Side-chain requirements of a minibinder for an ACT domain-containing protein

The site on this ACT domain-containing protein from Methanobacteriales posed a mixed chemical problem. Its strands presented hydrophobic side chains beside charged arginines, along with backbone groups available for hydrogen bonding. A binder had to cover the apolar surface while satisfying the polar groups around it.

Target sequence: MRLNLVIELRDAPGQLVSVLEPLGSTGVNIVTVIHERDREYGPVVPVQLTVEGDRETLDAAIGRLQEQGVNIIEMDGAPLREKFTTILIGDIAEGDLQETVEAVNSVQGASVLDLSLRMSEGRSAARITVEAEHGSRDEVLRRINEAAMERNLLLVSEV

Starting binder sequence: SEEEREFAKLLAELRKAEREVEEEGRRKGMSPEEVLDAILDAFAKIGAKFMGKPPEPRQVKFPFQ

Predicted complex (target, then binder):
């Protein structure tokens, strides 16, 4: 399987090689490297990588980049850390929100950033904004959906 | 079934409201937070219109942005 990354490197000689050599030692196949040298980005330059391997090998490669302190800013066209919004619709009690927040915060790499409640006669809507590491989104949404189903709430989520 | 038809109406109204708020937000230069607040207000009002109808508690996905 293939993974597309965008990383940031210092604009200094040998930085690309110093990152690619350890990356290759994980066993990934480095398919494509795109290094945009004709743009000014201050002290850092974005580099696009396409790597190939099995899931375990790709996870090891990501871990190696993180251990080196390499800033990964995109993964398969999505930011590495993502923010997403969910909305609950229905008759929302205060305890329902607390349990939902606790469910989100129980997921490793996820936390609630913001909670907003709106009231209409007999019905409410609550917005929950989550920040999560890449790959945690589906588990977070599953946990919120479980809480919503128990309380007869409709969950609307971002794509 | 009738329940499925009513649920589809709710989803269509929610999607229409979401798209209208986002389009207006782009025209007016609203911040992302302002747009999400407006979406939340619209969803609360729409939900009130469908009170007493049995929406199946499900996750649905909107593109919000």
């Amino acid at each position: 399987m293939r993974l597309n990354l965008v990383i940031e490197l210092r604009d200094a000689p040998g930085q690309l090689v110093s990152v690619l050599e350890p990356l290759g030692s994980t066993g990934v196949n480095i398919v494509t490297v795109i290094h945009e040298r004709d743009r000014e980005y201050g002290p850092v330059v974005p580099v696009q990588l396409t790597v190939e391997g099995d899931r375990e090998t790709l996870d090891a490669a990501i871990g190696r980049l993180q251990e080196q302190g390499v800033n990964i800013i995109e993964m398969d066209g999505a930011p590495l850390r993502e923010k997403f919004t969910t909305i609950l619709i229905g008759d929302i009690a205060e305890g329902d929100l607390q349990e939902t927040v606790e469910a989100v915060n129980s997921v490793q790499g996820a936390s609630v950033l913001d909670l907003s409640l709106r009231m209409s006669e007999g019905r409410s809507a609550a917005r929950i904004t989550v920040e999560a590491e890449h790959g945690s989104r589906d588990e977070v949404l599953r946990r919120i959906n479980e809480a919503a189903m128990e309380r007869n709430l409709l969950l609307v989520s971002e794509v | 079934s009738e329940e499925e038809r009513e649920f589809a109406k709710l989803l269509a109204e929610l999607r229409k409201a979401e798209r209208e708020v986002e389009e207006e937000g782009r025209r007016k230069g609203m911040s992302p937070e302002e747009v999400l607040d407006a979406i939340l207000d619209a969803f609360a009002k729409i939900g009130a219109k469908f009170m007493g109808k049995p929406p199946e508690p499900r996750q649905v996905k909107f593109p919000f942005q």

The 65-residue binder comprised two helices, a loop and a short C-terminal strand. Its second helix lay across target Ile87, Ile89, Arg118 and Arg127, and its strand paired with target Leu155 to Val159. Every structure and every gain or loss described here was computed rather than measured. Each mutant carried edits to the reference, the best binder up to that point.

(1) The edit p.Ala44His replaced a small second-helix residue that rested against target Arg118. After this edit, the binder was predicted to hold the target more loosely than the reference did, and the mutant was discarded. No reliable pose emerged, so contacts could not explain the loss.

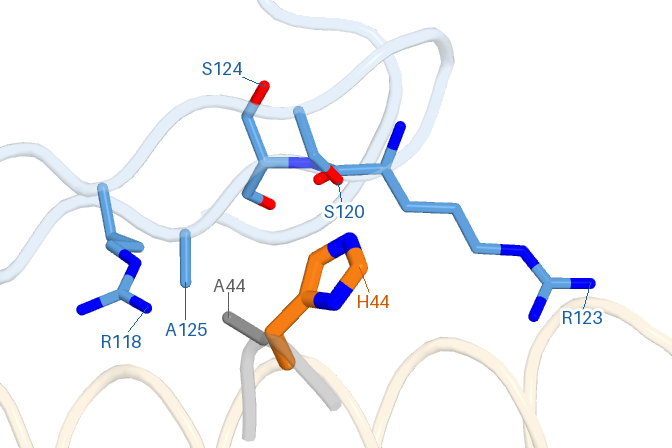
The p.Ala44His edit near target Arg118, Ser120 and Ser124, with the old side chain gray, the new one orange and target residues blue. Only one of the repeated predictions is pictured each time, with dashes for its possible hydrogen bonds; the discussion ignores those that don't recur across predictions.

(2) In p.Asp37Arg + p.Ala44Met + p.Phe62Met, the outgoing Asp37 had formed salt bridges with target Arg118 and Arg127, Ala44 had touched target Arg118, and Phe62 had contacted target Val156. The predicted outcome was a loss of affinity, and the reference stood. The pose was uncertain, although placing arginine opposite arginines plausibly turned attraction into repulsion.

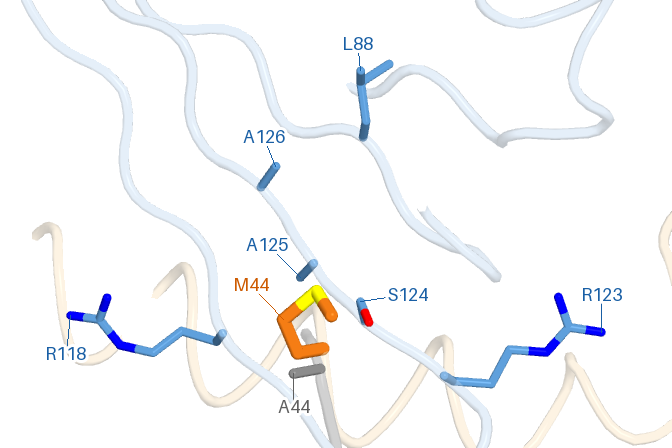
The p.Ala44Met edit near target Arg118 and Ala125, superimposed on the earlier pose.

(3) The edits p.Asp41Asn + p.Lys45Arg altered a second-helix aspartate paired with target Arg118 and a lysine that grazed target Ser120. Carrying them, the binder was impaired in predicted binding and was set aside. Its placement was unresolved. Neutral asparagine could not form a salt bridge, which may have contributed.

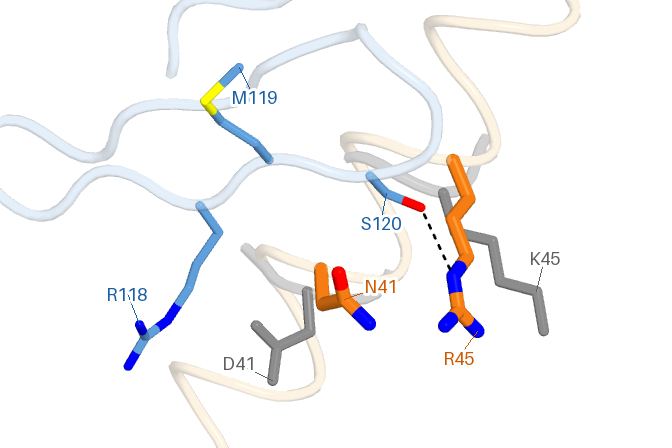
The p.Asp41Asn + p.Lys45Arg edits near target Arg118, Met119 and Ser120.

(4) In p.Leu36Lys + p.Lys61Pro + p.Phe64Leu, helical Leu36 had lain against target Arg127, strand residue Lys61 against target Glu158 and Val159, and Phe64 against target Ile87, Val156 and Glu158. In this mutant, the modelled association was weaker, and the reference was retained. No dependable complex was obtained. Charge repulsion at position 36 and strand distortion by proline were both possible causes.

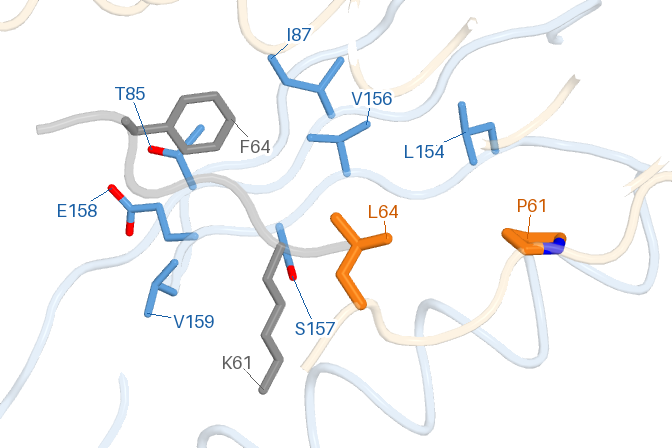
The p.Phe64Leu and p.Lys61Pro edits near target Ile87, Val156 and Glu158, superimposed on the earlier pose.

(5) The pair p.Met51Arg + p.Phe62Met changed a loop methionine touching target Arg123 and the strand phenylalanine on target Val156. Bearing these substitutions, the binder was predicted to bind more strongly and became the reference. Arg51 only brushed target Arg123, while Met62 kept that Val156 contact and the backbone hydrogen bonds to target Ser157 and Val159. The binder's Phe50 backbone gained a hydrogen bond to target Arg123, and its Phe64 reached target Thr85. Flexible methionine may have seated the strand better, but this mutant did not separate the edits.

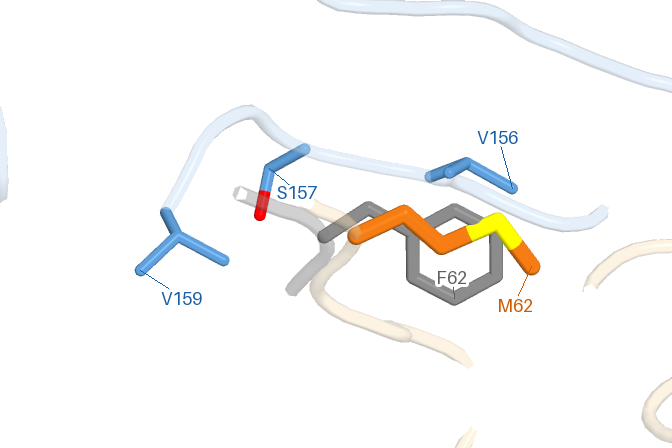
The p.Phe62Met edit near target Val156, Ser157 and Val159.

(6) The edit p.Pro55Leu replaced a loop proline with no persistent target contact. It sent predicted binding up and was carried forward. Leu55 merely grazed target Asn152, but binder Pro57 now rested on that residue. Binder Leu10 displaced Phe7 as a contact of target Leu154, and the Phe50 hydrogen bond disappeared. Removing proline's backbone constraint probably let the loop settle differently.

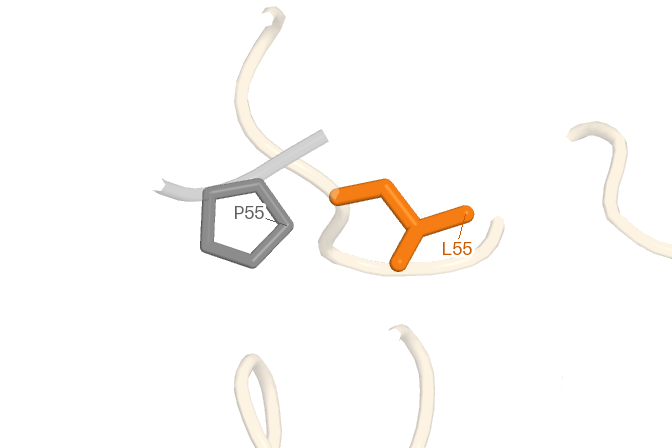
The p.Pro55Leu edit, with the old binder superimposed on the new pose and no target residue near enough to draw.

(7) In p.Leu10Met + p.Phe43Leu + p.Pro57Gly, first-helix Leu10 had touched target Leu154, second-helix Phe43 had covered target Ile87, Ile89 and Val156, and loop residue Pro57 had met target Met149 and Asn152. After these edits, the predicted hold was looser, and the reference stayed. Met10 scarcely reached its partner, Leu43 lost target Val156, and Gly57 traded packing for a backbone hydrogen bond to target Leu153. Thinner hydrophobic coverage apparently outweighed the contacts gained elsewhere.

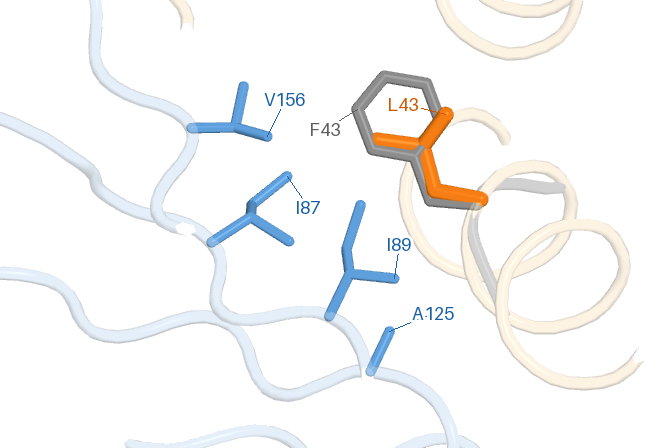
The p.Phe43Leu edit near target Ile87, Ile89 and Val156.

(8) The reversions p.Arg51Met + p.Met62Phe removed an arginine that now formed a salt bridge with target Asp91 and the methionine on target Val156. The predicted outcome was a large loss of affinity, so neither was kept. No pose could be trusted, but the result suggested that at least one of the removed residues remained useful alongside Leu55.

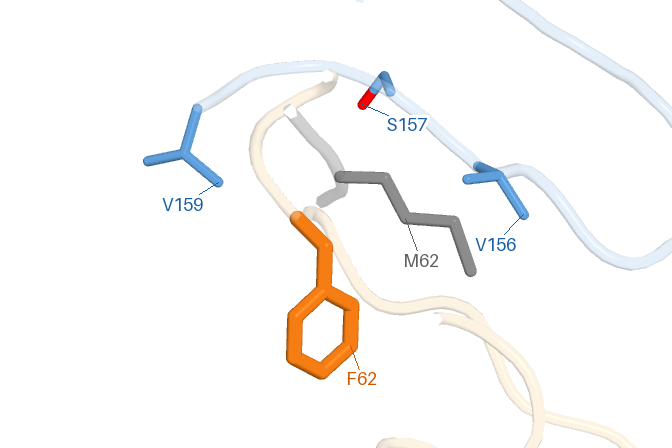
The p.Met62Phe edit near target Val156, Ser157 and Val159.

(9) In p.Ala44Phe + p.Glu56Ser + p.Phe64Leu, Ala44 had touched only target Arg118, loop residue Glu56 had lacked a steady partner, and Phe64 had lain on target Thr85, Ile87, Val156 and Glu158. Carrying these edits, the binder was greatly improved in predicted binding and became the reference. Phe44 spread across target Arg118, Met119, Ser120, Ser124 and Ala125. Ser56 remained unengaged, Leu64 kept its predecessor's partners, and binder Leu10 left target Leu154. The broad aromatic contact was the likeliest contributor, although it was not isolated here.

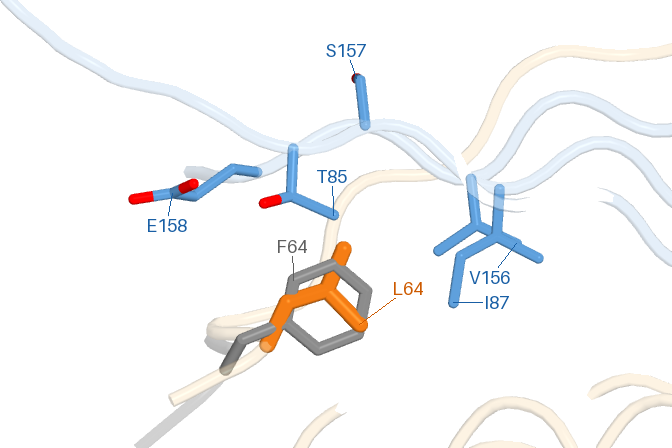
The p.Phe64Leu edit near target Thr85, Ile87, Val156 and Glu158.

(10) In p.Asp41Gly + p.Arg51Glu + p.Gln59Phe, Asp41 had paired with target Arg118, and Arg51 had touched target Arg123 and hydrogen-bonded to the target Glu121 backbone. Strand residue Gln59 had contacted target Asn145 and Leu155 and hydrogen-bonded to target Ser157. In this mutant, the computed association was far weaker, and it was dropped. The pose was indeterminate, but each edit removed a polar interaction, and glycine may also have destabilized the helix.

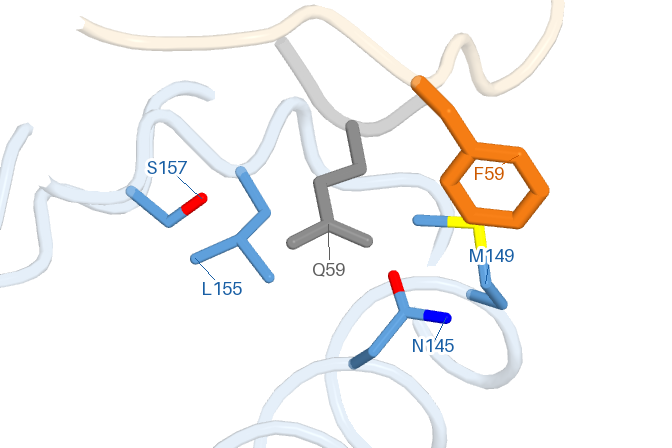
The p.Gln59Phe edit near target Asn145, Leu155 and Ser157, superimposed on the earlier pose.

(11) The edit p.Phe44His exchanged the ring spanning target Arg118 to Ser120, Ser124 and Ala125. Bearing this substitution, the binder was predicted to bind much less strongly, and Phe44 was retained. His44 touched only target Arg118 and Ser124. In this setting, the smaller, more polar ring seemingly gave up packing without gaining a hydrogen bond.

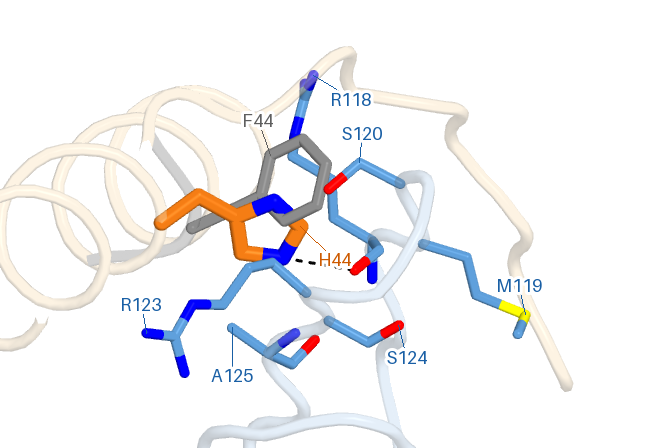
The p.Phe44His edit near target Arg118, Ser120, Ser124 and Ala125.

(12) In p.Leu40Trp + p.Arg58Gly + p.Gln59Tyr, helical Leu40 had nestled among target Ser116, Arg118, Ala125, Ala126 and Arg127. Arg58 had paired through its backbone with target Leu155, and Gln59 had hydrogen-bonded to target Ser157. These edits sent predicted binding sharply down and were not adopted. No credible pose remained. Tryptophan may have overfilled the leucine's site, though the other edits could also have disturbed strand pairing.

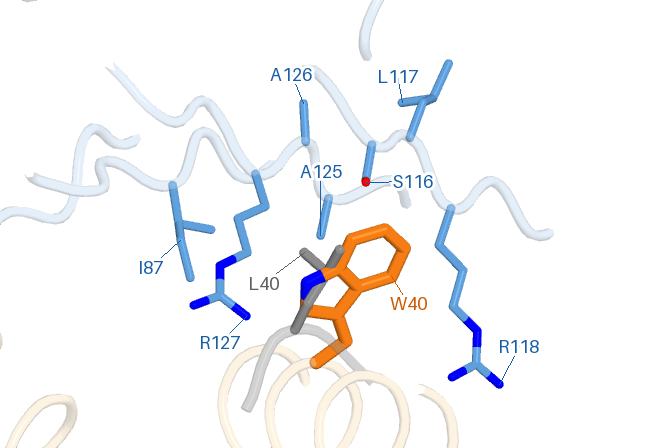
The p.Leu40Trp edit near target Ser116, Arg118, Ala125 and Arg127.

(13) The pair p.Phe44Tyr + p.Met62Leu altered the ring lying between target Arg118 and Ala125 and the methionine on target Val156. After these edits, the binder was expected to hold on far more loosely, and the reference stood. Without a secure pose, the added hydroxyl and the branched leucine could not be distinguished as causes.

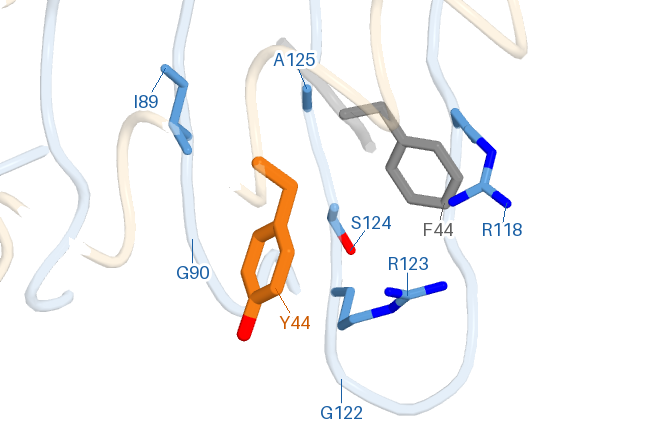
The p.Phe44Tyr edit near target Arg118, Ser124 and Ala125.

(14) The edit p.Leu36Tyr replaced a leucine that lay against target Arg127 and hydrogen-bonded to it through the backbone. The predicted outcome was a large loss of affinity, and Leu36 stayed. The complex was poorly defined, but the result suggested that this position preferred a compact apolar side chain.

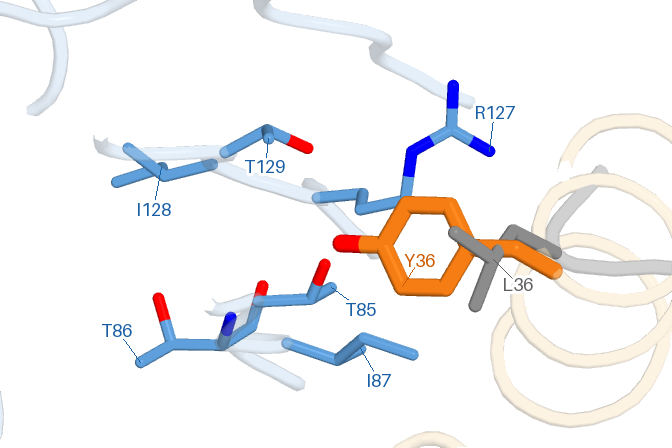
The p.Leu36Tyr edit near target Thr85, Ile87 and Arg127, superimposed on the earlier pose.

(15) In p.Glu33Ser + p.Pro63Asp, helical Glu33 had formed a salt bridge with target Arg127 despite lying near target Asp114, and Pro63 had skimmed target Glu158 and Val159. Carrying these edits, the binder was severely impaired in predicted binding and was rejected. Ser33 only brushed target Arg127, and Asp63 only target Val159. Binder Phe44 reached target Arg123, but binder Arg51 also approached that like charge. The lost salt bridge probably contributed.

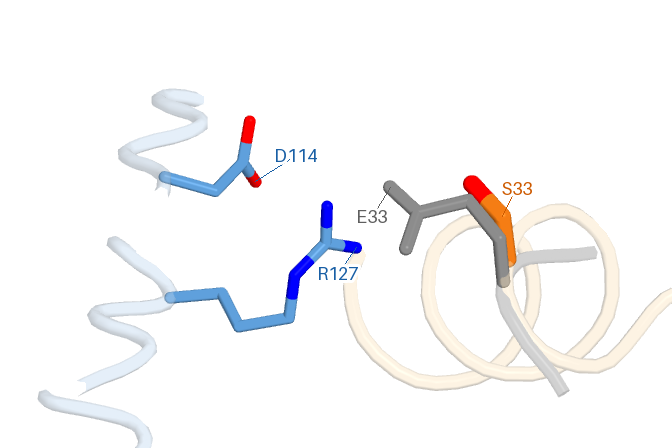
The p.Glu33Ser edit near target Asp114 and Arg127.

(16) The edit p.Met62Phe, now made alone, replaced the methionine on target Val156. In this mutant, the modelled association was weaker, and Met62 was kept. Phe62 preserved the packing and backbone hydrogen bonds, but binder Leu64 lost target Val156. The rigid ring perhaps crowded its neighbor away.

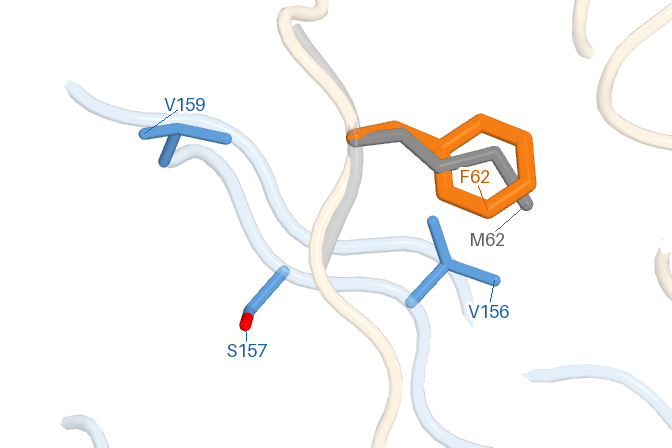
The p.Met62Phe edit near target Val156, Ser157 and Val159.

(17) In p.Glu22Arg + p.Phe44His + p.Leu64Phe, first-helix Glu22 had had no steady partner, Phe44 had spanned target Arg118 to Ser120, Ser124 and Ala125, and Leu64 had covered target Thr85, Ile87, Val156 and Glu158. Bearing these substitutions, the binder was predicted to bind more strongly and became the reference. Arg22 stayed unengaged, and Phe64 kept the same partners. His44 touched target Arg118 and Ser124 and now hydrogen-bonded to target Ser120. Binder Leu36, Leu55 and Gln65 gained target Thr85, Arg123 and Glu158, respectively, while binder Arg51 left target Arg123. Because p.Phe44His alone had been strongly unfavorable, the gain evidently depended on one or both accompanying edits.

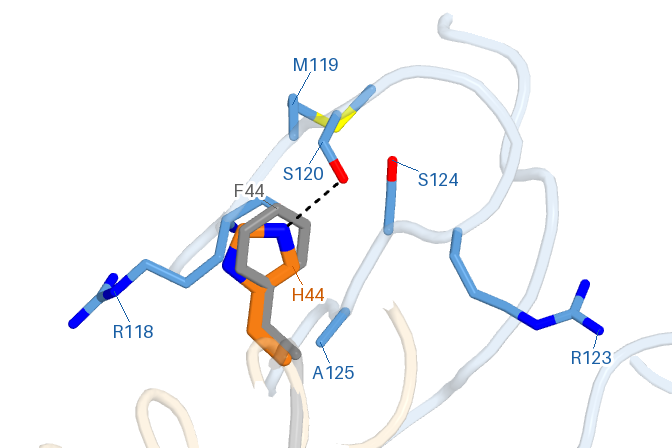
The p.Phe44His edit near target Arg118, Ser120 and Ser124.

Mutant 17 was the best design overall, with a confidently modelled interface and far stronger predicted binding than the starting binder. It carried p.Glu22Arg + p.Ala44His + p.Met51Arg + p.Pro55Leu + p.Glu56Ser + p.Phe62Met.

Final binder sequence: SEEEREFAKLLAELRKAEREVREEGRRKGMSPEEVLDAILDAFHKIGAKFRGKPLSPRQVKMPFQ

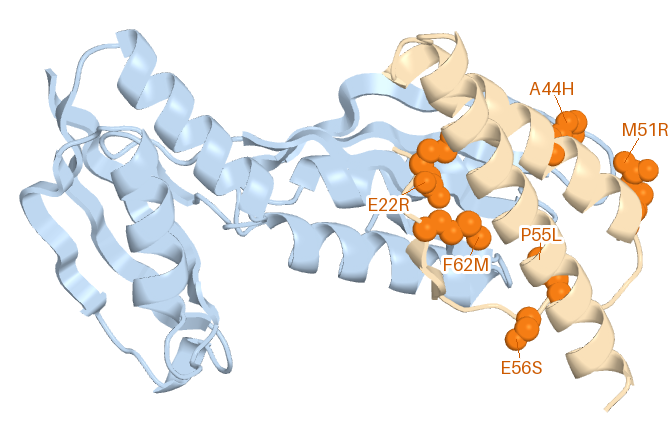
The final complex, with the target pale blue, the binder pale orange and side chains differing from the start shown as orange spheres.

Overall, the predictions favored a second helix with leucines at 36 and 40, phenylalanine at 43 over target Ile87, Ile89 and Val156, and acidic residues at 33, 37 and 41 facing target Arg118 and Arg127. Much of this rested on combined edits. Position 44 suited phenylalanine or, depending on the other residues, a histidine hydrogen-bonded to target Ser120. The loop did better with leucine than proline at 55, and the leading designs kept Arg51. The strand was best paired through its backbone with target Leu155 to Val159, with glutamine at 59, methionine rather than phenylalanine at 62, and a hydrophobic residue at 64. The predictions disfavored mutants that removed the helix's negative charges, put bulky aromatics at 36 or 40, or introduced glycine or proline in or beside the pairing strand.